# Fitting a nanobody to a MurR/RpiR family regulator

How should a binder cover an exposed aromatic ring that has charged side chains for neighbors? That is the problem posed by this mostly helical site on a MurR/RpiR family transcriptional regulator from Shinella. A phenylalanine, a leucine and an alanine offer nonpolar surface, while several arginines and a glutamate bring charges that need either water or a partner.

The target sequence, possibly one domain of the full protein: MEQPRDLAALKSAIASRLIALSDHHHRIARVAFERPEVIAFGTASSVAALFAVSPSTVIRLTKALGFVRFRDFRTLFREHLRRAAAGRRAIL

The starting binder, a 113-residue nanobody: EVQLVESGGGVVQPGGSLRLSCVASRIIVSEHWMAWYRQTPGNQRDWLATILDTGSLYYADSVKGRFTVSRDNAKNTVYLQMNSLRPEDTALYYCRDEDDDYWGQGTLVTVSS

Predicted structure:
Amino acid sequence: MEQPRDLAALKSAIASRLIALSDHHHRIARVAFERPEVIAFGTASSVAALFAVSPSTVIRLTKALGFVRFRDFRTLFREHLRRAAAGRRAIL
Amino acid sequence: EVQLVESGGGVVQPGGSLRLSCVASRIIVSEHWMAWYRQTPGNQRDWLATILDTGSLYYADSVKGRFTVSRDNAKNTVYLQMNSLRPEDTALYYCRDEDDDYWGQGTLVTVSS
Repeated sequence: MEQPRDLAALKSAIASRLIALSDHHHRIARVAFERPEVIAFGTASSVAALFAVSPSTVIRLTKALGFVRFRDFRTLFREHLRRAAAGRRAIL
Repeated sequence: EVQLVESGGGVVQPGGSLRLSCVASRIIVSEHWMAWYRQTPGNQRDWLATILDTGSLYYADSVKGRFTVSRDNAKNTVYLQMNSLRPEDTALYYCRDEDDDYWGQGTLVTVSS
């Protein structure tokens, strides 16, 4: 599966069932969309600790979502936060 | 090249407070994402807090409500105010420029009786 280009595309792919997720993976994805900073500034280990799962569970999630490495998954969330910040400055 | 110099570390009793400083050169801290991390021996660096160029603040759950990031743009300095310190907060604390991926050398915080 191709890597989603942005957070909205990822959310849509999960919602349209293009990506089948386990219960643990759904729980992690839901929190990530609500609190993107958890991923943007996290590691596989820090995210795993938050959800009481193994780091390999988080790595499997990132691969299931189409990312080669957790760093690539994290970049999607960082870009989301950066775009939100830029939009606020442009409005002012 | 970017330089980040942390200071303010030391030994403090549980329940105490410390303020860490990160003085930057060759960047303007208000134009960058600036963050604090910490590391214990044998472990990865753990993210604690980030201040965006817009002033938006993000905190890890482990420190939310106890730690506060701020900056003083006139001094080109980022701060980490640490309150209600616990022995598990003992670590080497790093300042990071998230945009350029530069790290300071770290300042040691020891929380013990």

All structures and outcomes here come from computation, and none is measured in an experiment. Residues are numbered sequentially along each chain, without an antibody numbering scheme.

In the starting model, the binder's Trp33 (CDR1), Trp47 (framework), Thr50 and Tyr58 (both CDR2) gather around target Phe41. Salt bridges link binder Asp53, Asp61, Glu98 and Asp99 to target Arg89, Arg35, Arg78 and Arg82, respectively. This design is the first running best, and each variant is built on the running best of the moment.

## Variant 1: Thr50→Ile, Leu52→Ile and Tyr58→Phe

With these three CDR2 edits, predicted association with the target is disfavored relative to the running best. Beforehand, binder Thr50 rests on target Phe41, Leu52 grazes target Phe41 and Ala85, and Tyr58 lies against target Glu37 and Phe41. The edits remove two hydroxyls and move a branch point. Modest as that sounds, the variant has no reliable pose, so its contacts cannot show which edit matters.

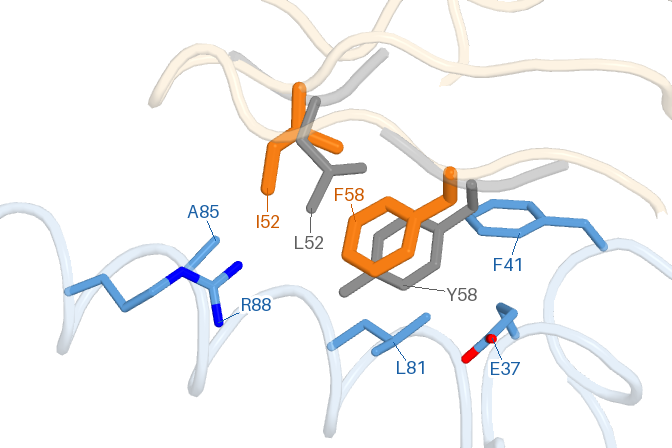
Binder edits Tyr58→Phe and Leu52→Ile near target Glu37, Phe41 and Ala85, with old side chains in gray, new ones in orange and target residues in blue. In every panel, a dashed line is a polar contact in that particular model; the description keeps to bonds found in a majority of the models.

## Variant 2: Leu52→Arg, Thr54→Trp and Asp99→Tyr

This variant brings a predicted loss of affinity. In the starting design, binder Thr54 in CDR2 contacts target Ala85 and hydrogen-bonds to target Arg88, while Asp99 in CDR3 pairs with target Arg82. The edits add two bulky rings and turn the lightly engaged Leu52 into a cation near an arginine-rich helix. Crowding or repulsion could be responsible, but no dependable pose emerges.

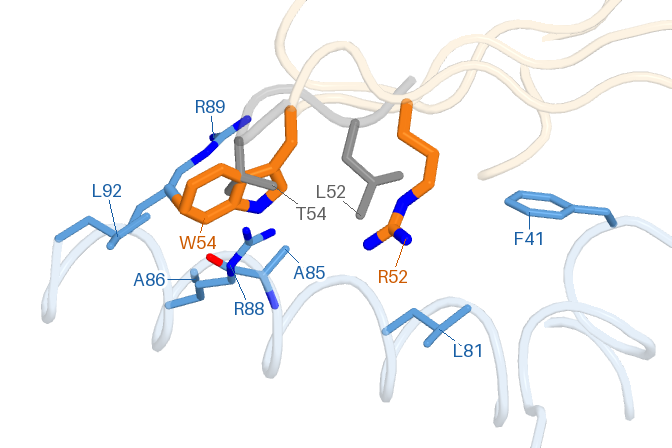
Binder edits Thr54→Trp and Leu52→Arg, with target Phe41, Ala85, Arg88 and Arg89.

## Variant 3: Asp53→Gln, Thr54→Asp and Glu98→Trp

Compared with the running best, this variant's modelled binding is judged worse. It removes the binder acids that pair with target Arg89 and Arg78, and puts a new acid where Thr54 meets target Ala85 and Arg88. The binder cannot be placed with confidence, and the three effects cannot be separated.

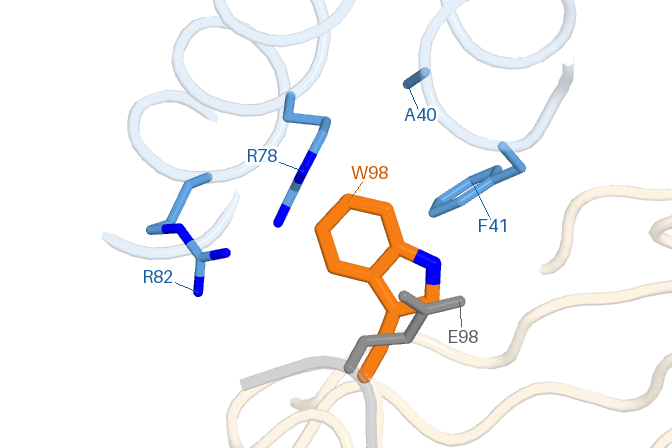
Binder edit Glu98→Trp beside target Ala40, Phe41, Arg78 and Arg82.

## Variant 4: Glu98→Ile

When Glu98→Ile is introduced into CDR3, predicted binding improves greatly, and this variant becomes the running best. The glutamate's salt bridge to target Arg78 gives way to light contact between the isoleucine and target Phe41 and Arg78. Binder Tyr37 gains a hydrogen bond to the backbone of target Phe41. Meanwhile, binder Asp99 loses its bridge to target Arg82, and binder Lys64 no longer sits near the like charge of target Arg35.

Two salt bridges disappear, yet the design does better. A plausible reading is that a charge so near the aromatic ring is costly to strip of water, whereas a medium-sized aliphatic group settles in easily.

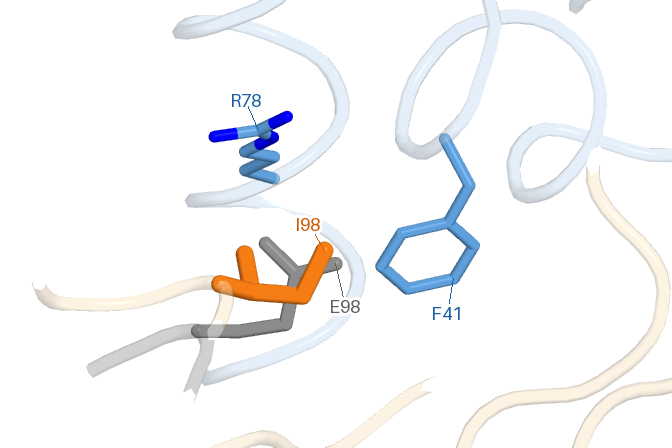
Binder edit Glu98→Ile beside target Phe41 and Arg78.

## Variant 5: Thr50→Asp, Ser56→Met and Tyr58→Ile

With these CDR2 edits, the target is expected to find the binder a far looser partner. In the running best, binder Tyr58 lies against target Glu37, Phe41 and Leu81 and hydrogen-bonds to target Arg88, while binder Ser56 skims target Ala85 and Arg88. No trustworthy pose remains afterward. Losing the ring may hurt, as may placing an acid where binder Thr50 meets target Phe41.

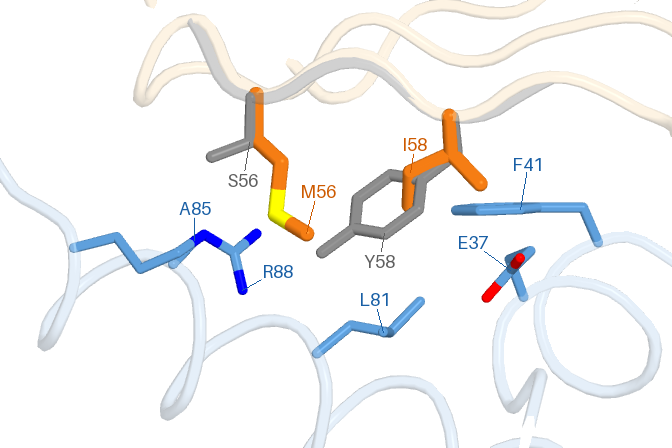
Binder edits Tyr58→Ile and Ser56→Met, laid onto the earlier design's pose, with target Glu37, Phe41, Leu81, Ala85 and Arg88.

## Variant 6: Leu52→Ile, Tyr58→Phe and Ile98→Val

Introducing these edits decreases predicted affinity. The pose shifts: binder Ile52 now meets target Arg82, Phe58 sits on target Leu81 and Ala85, and Val98 contacts target Phe41. New polar contacts form, including salt bridges to target Arg78 and Arg82, but binder Trp33, Thr54 and Asp61 lose their contacts with target Arg82, Ala85 and Arg35, respectively. The ring at binder position 58 also leaves target Phe41, which may be part of the cost.

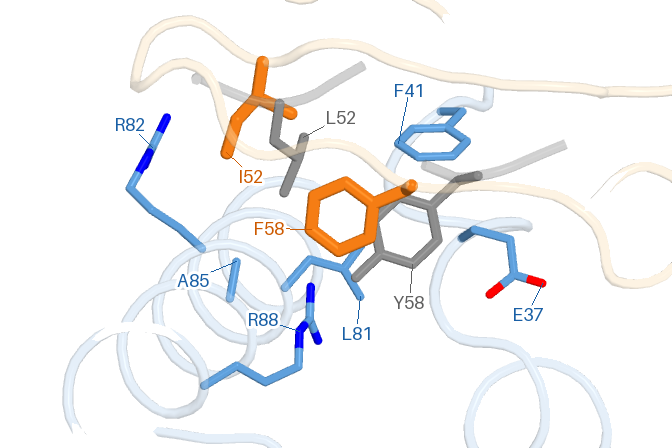
Binder edits Tyr58→Phe and Leu52→Ile, with target Phe41, Leu81, Arg82 and Ala85.

## Variant 7: Thr54→Ser, Ser56→Arg and Tyr58→Phe

For the binder carrying these edits, computed association is on par with the running best, which stays in place. Binder Phe58 keeps the tyrosine's packing against target Glu37, Phe41 and Leu81 without the hydrogen bond to target Arg88. Binder Ser54 and Arg56 only brush target Ala85 and Ala84, respectively, and Asp99 regains its bridge to target Arg82. This suggests that the ring matters more than its hydroxyl, although the other changes could mask a cost.

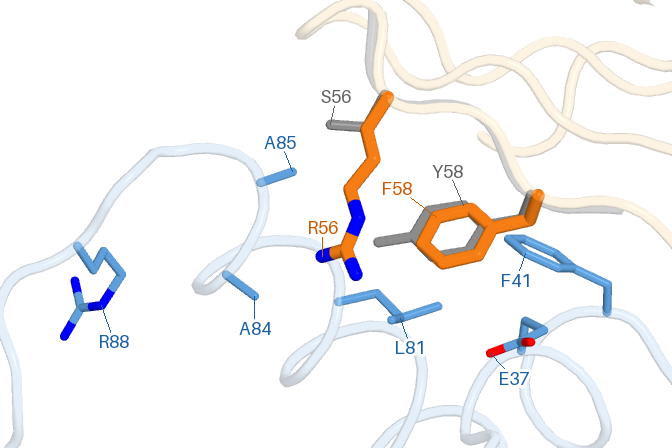
Binder edits Tyr58→Phe and Ser56→Arg, with target Glu37, Phe41, Leu81, Ala84 and Arg88.

## Variant 8: Tyr58→Pro

The result of Tyr58→Pro is a predicted loss of affinity. Proline gives up the tyrosine's broad packing and makes only glancing contact with target Arg88. The binder shifts, bringing its Leu57 onto target Phe41 and its Leu52 and Asp53 to target Arg82. These contacts apparently fail to repay the losses, which include binder Tyr37's hydrogen bond and binder Asp61's salt bridge.

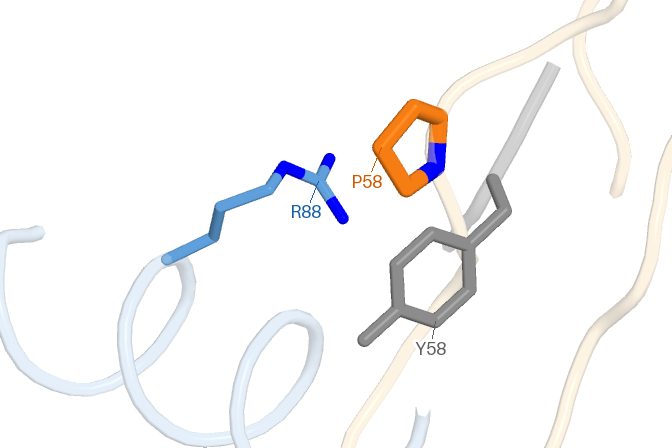
Binder edit Tyr58→Pro near target Arg88, with the old binder laid onto the new pose.

## Variant 9: Tyr58→Glu

Set against the running best, the Tyr58→Glu variant is predicted to bind far worse. It has no convincing pose. Glutamate might seem a natural partner for target Arg88, but the tyrosine it replaces also covers target Phe41 and Leu81 and touches target Glu37. An acid there probably sacrifices nonpolar packing while approaching a like charge.

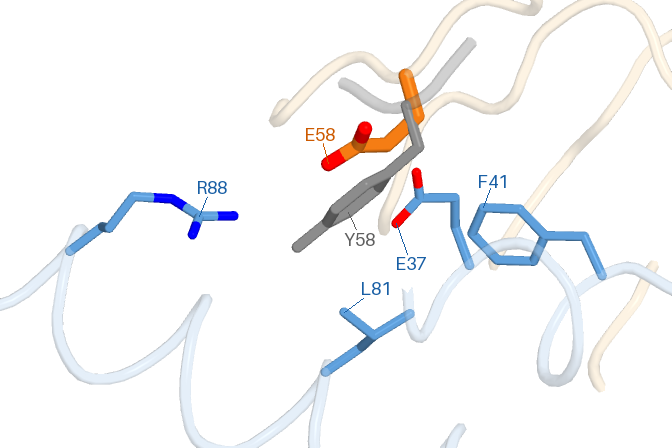
Binder edit Tyr58→Glu among target Glu37, Phe41, Leu81 and Arg88.

## Variant 10: Thr50→Phe, Leu52→Tyr and Ser56→Arg

When these edits enter the running best, modelled binding declines sharply. All three enlarge CDR2 side chains, and the binder's placement becomes uncertain. Binder Leu52 and Ser56 start with only light contacts around target Ala85, but Thr50 already rests against target Phe41, so a ring there may not fit. The combined edits leave that idea untested.

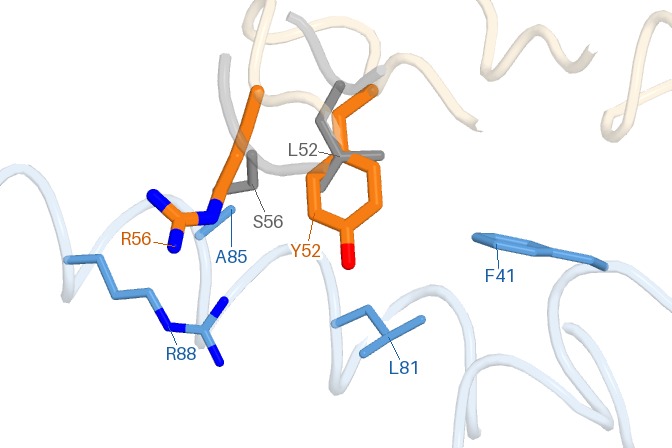
Binder edits Leu52→Tyr and Ser56→Arg, with target Phe41, Leu81, Ala85 and Arg88.

## Variant 11: Arg96→Trp

If Arg96→Trp is engineered into CDR3, the target is predicted to find the binder a much looser partner. Binder Arg96 sits near target Arg78, an apparent repulsion, and the tryptophan makes no lasting target contact. Elsewhere, binder Ser56 and Asp99 regain polar contacts with target Arg88 and Arg82, and binder Lys64 again approaches target Arg35. These contacts do not explain so large a loss. Perhaps the arginine supports the shape of the binder's own loop.

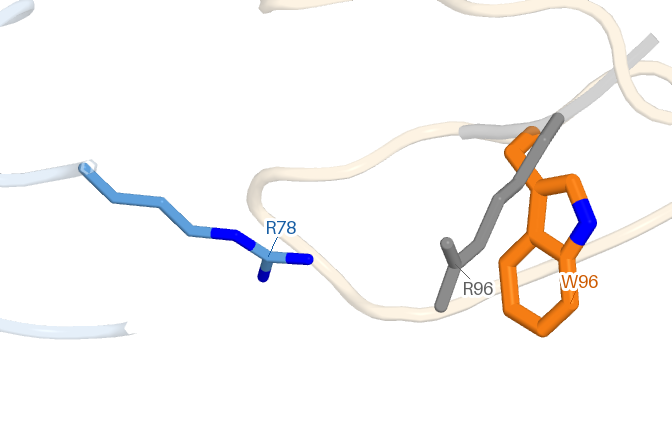
Binder edit Arg96→Trp near target Arg78.

## Variant 12: Ile98→Tyr

Introducing Ile98→Tyr greatly decreases computed affinity. The isoleucine lightly touches target Phe41 and Arg78, whereas the tyrosine variant finds no reliable pose. A large ring with a polar tip may be more than this spot can accommodate. Light contact does not necessarily mean spare room.

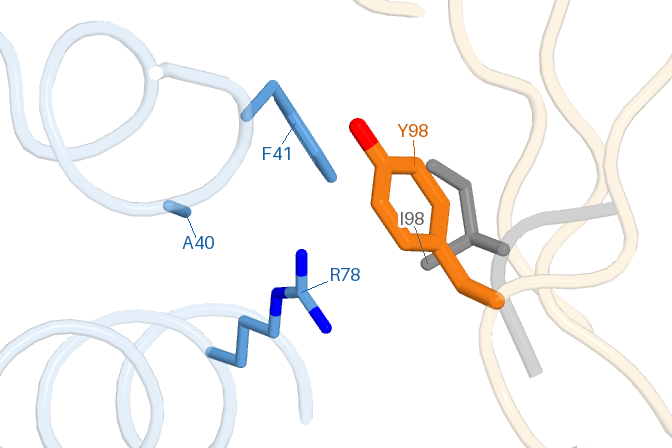
Binder edit Ile98→Tyr beside target Ala40, Phe41 and Arg78.

## Variant 13: Leu52→Ser, Asp53→Ser and Ser56→Leu

With these CDR2 edits, predicted association is level with the running best, and they are not carried forward. Neither new serine holds a target contact, but binder Leu52 has only faint ones to lose and Asp53 has no steady one. Binder Leu56 takes over from Thr54 against target Ala85. Binder Gln44 and Asp99 gain polar contacts with target Thr43 and Arg82, while Trp33 loses its packing on target Arg78. The changes seem to balance.

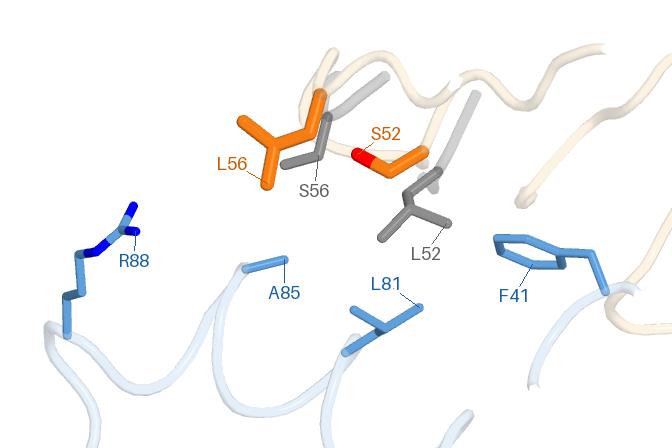
Binder edits Ser56→Leu and Leu52→Ser, with target Phe41, Leu81, Ala85 and Arg88.

## Variant 14: Thr50→Val, Tyr58→Phe and Asp99→Leu

This variant gives a predicted gain in affinity and becomes the running best, adding all three edits to Glu98→Ile. Binder Val50 rests on target Phe41 as threonine does, with a methyl in place of the hydroxyl. Binder Phe58 keeps the packing on target Glu37, Phe41 and Leu81 but drops the hydrogen bond to target Arg88. Binder Leu99 brushes target Arg78 and Arg82, where aspartate grazes only the latter.

Much the same surface is now covered with fewer polar groups, which may lower the cost of shedding water. This variant alone cannot apportion the credit.

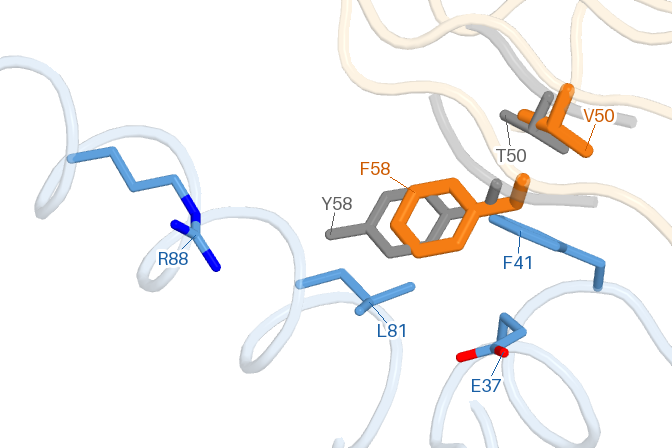
Binder edits Tyr58→Phe and Thr50→Val, with target Glu37, Phe41, Leu81 and Arg88.

## Variant 15: Leu99→Asp

Weighed against the running best, this reversion's predicted binding is far worse. The aspartate forms a salt bridge with target Arg82, which looks more substantial than leucine's light contacts with target Arg78 and Arg82. Still, the single edit shows that leucine matters in this background. An exposed salt bridge may earn little because both partners are already well hydrated, while leucine can lie near the arginines' hydrocarbon stems.

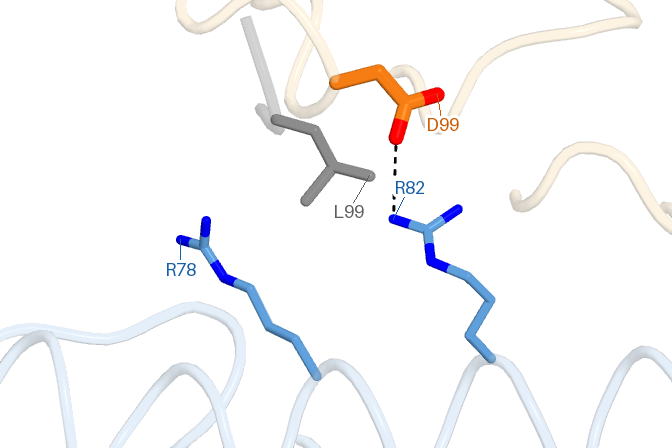
Binder edit Leu99→Asp beside target Arg78 and Arg82.

## Variant 16: Phe58→Gly

When Phe58→Gly is introduced, predicted binding falls steeply. Glycine removes the side chain that spans target Glu37, Phe41 and Leu81, and no well-defined pose survives. Added backbone flexibility may contribute, but together with the proline and glutamate results, this points to a need for the ring.

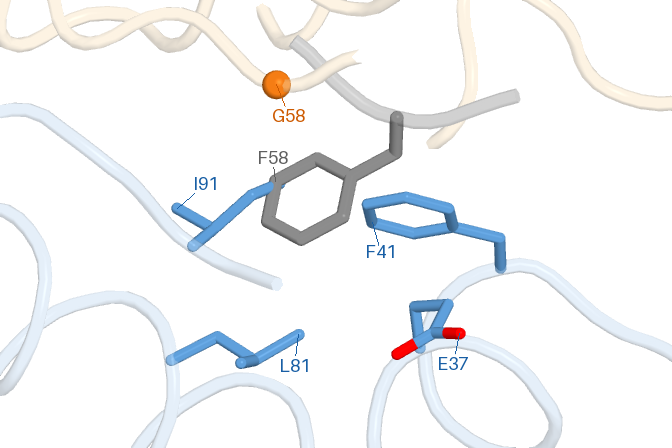
Binder edit Phe58→Gly, with target Glu37, Phe41, Leu81 and Ile91.

## Variant 17: Val50→Lys, Ser56→Leu and Arg96→Phe

These edits are expected to make the binder a far looser partner for the target. No credible pose is found. Lysine brings a charge to where binder Val50 meets target Phe41, and a ring again replaces binder Arg96 near target Arg78. Either could be costly. Binder Ser56, which has no steady contact in the running best, is a less likely cause, since leucine there is tolerated in variant 13.

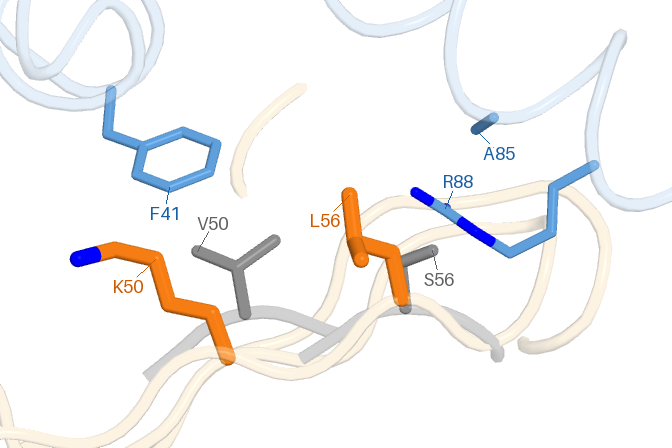
Binder edits Val50→Lys and Ser56→Leu, with target Phe41, Ala85 and Arg88.

## Variant 18: Ser56→Asp, Phe58→Ala and Arg96→Glu

Introducing this trio sharply lowers predicted affinity. Acids at the unengaged binder position 56 and at position 96, near target Arg78, might seem to complement the target's charge. However, alanine removes the ring covering target Glu37, Phe41 and Leu81, and the binder has no dependable placement. Single edits at binder positions 58 and 96 have each been costly, so both may contribute.

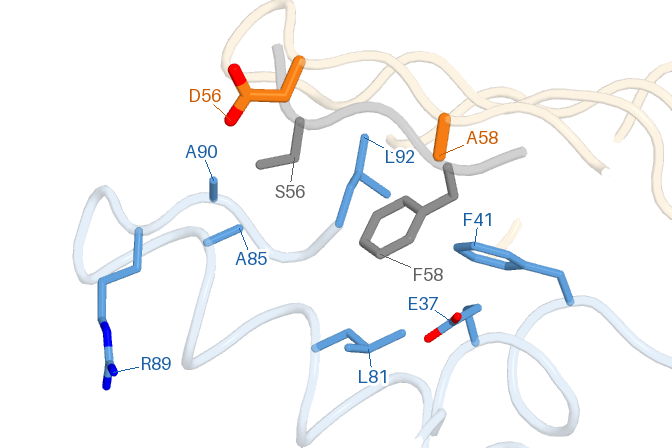
Binder edits Phe58→Ala and Ser56→Asp, with target Glu37, Phe41, Leu81, Ala85 and Arg89.

## Variant 19: Leu99→Phe

For the binder carrying Leu99→Phe, modelled association is disfavored relative to the running best, so leucine stays. The phenylalanine presses against target Arg82, replacing light contacts with both target Arg78 and Arg82. The contacts do not clearly explain the loss, though a rigid ring may adapt less well than leucine.

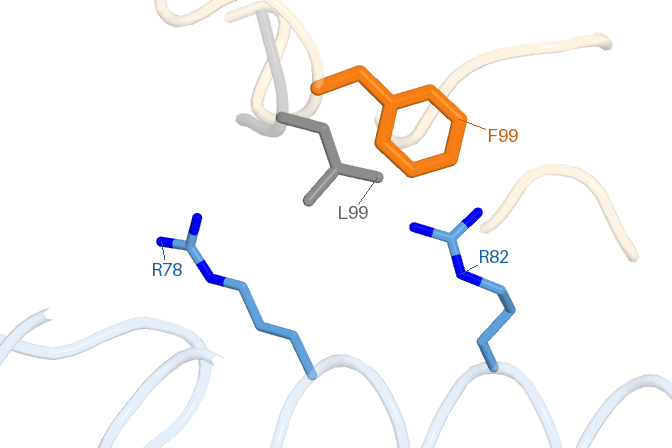
Binder edit Leu99→Phe beside target Arg78 and Arg82.

## The resulting design and what this target wants

The overall best is variant 14, which carries Thr50→Val, Tyr58→Phe, Glu98→Ile and Asp99→Leu. Its predicted binding is far better than that of the starting design, and its modelled interface is moderately confident.

Its sequence: EVQLVESGGGVVQPGGSLRLSCVASRIIVSEHWMAWYRQTPGNQRDWLAVILDTGSLFYADSVKGRFTVSRDNAKNTVYLQMNSLRPEDTALYYCRDILDDYWGQGTLVTVSS

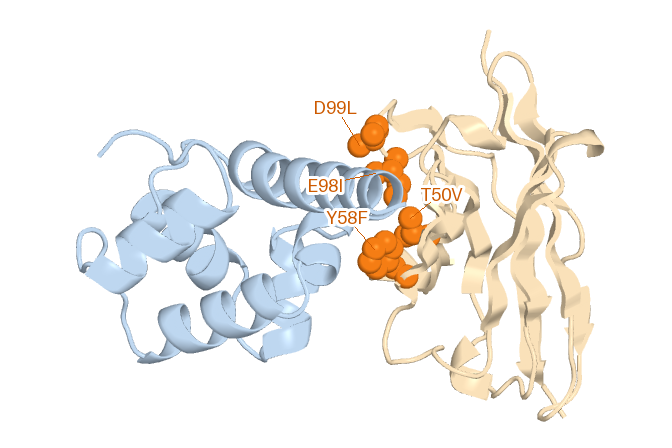
The whole final complex, with the target in pale blue, the binder in pale orange and the side chains that differ from the start as orange spheres.

The predictions favor a nonpolar enclosure for target Phe41, built from binder Trp33, Trp47, Val50, Phe58 and Ile98, with Trp33 and Phe58 also covering target Leu81. Polar contacts accompany it: binder Tyr37 to the backbone of target Phe41, Gln44 to target Thr43, and Asp61 to target Arg35. Those three binder residues and the two tryptophans are never edited, so their roles rest on the modelled structure alone.

On the binder, the predictions favor an aromatic ring at position 58, with the hydroxyl apparently optional, and medium-sized aliphatic side chains at 98 and 99, even where acids could form salt bridges. Position 50 appears to suit a small, uncharged, branched residue, although it is only ever edited in combination. Arg96 is best retained despite its like-charged neighbor on the target, while positions 52, 53, 54 and 56 tolerate some change without a clear gain.

The predictions argue against removing the ring at binder position 58, placing aromatic bulk at 96, 98 or 99 and, more tentatively, putting charge or bulk at 50. For all this target's arginines, they favor well-sized nonpolar contact around its exposed phenylalanine over pairing every charge.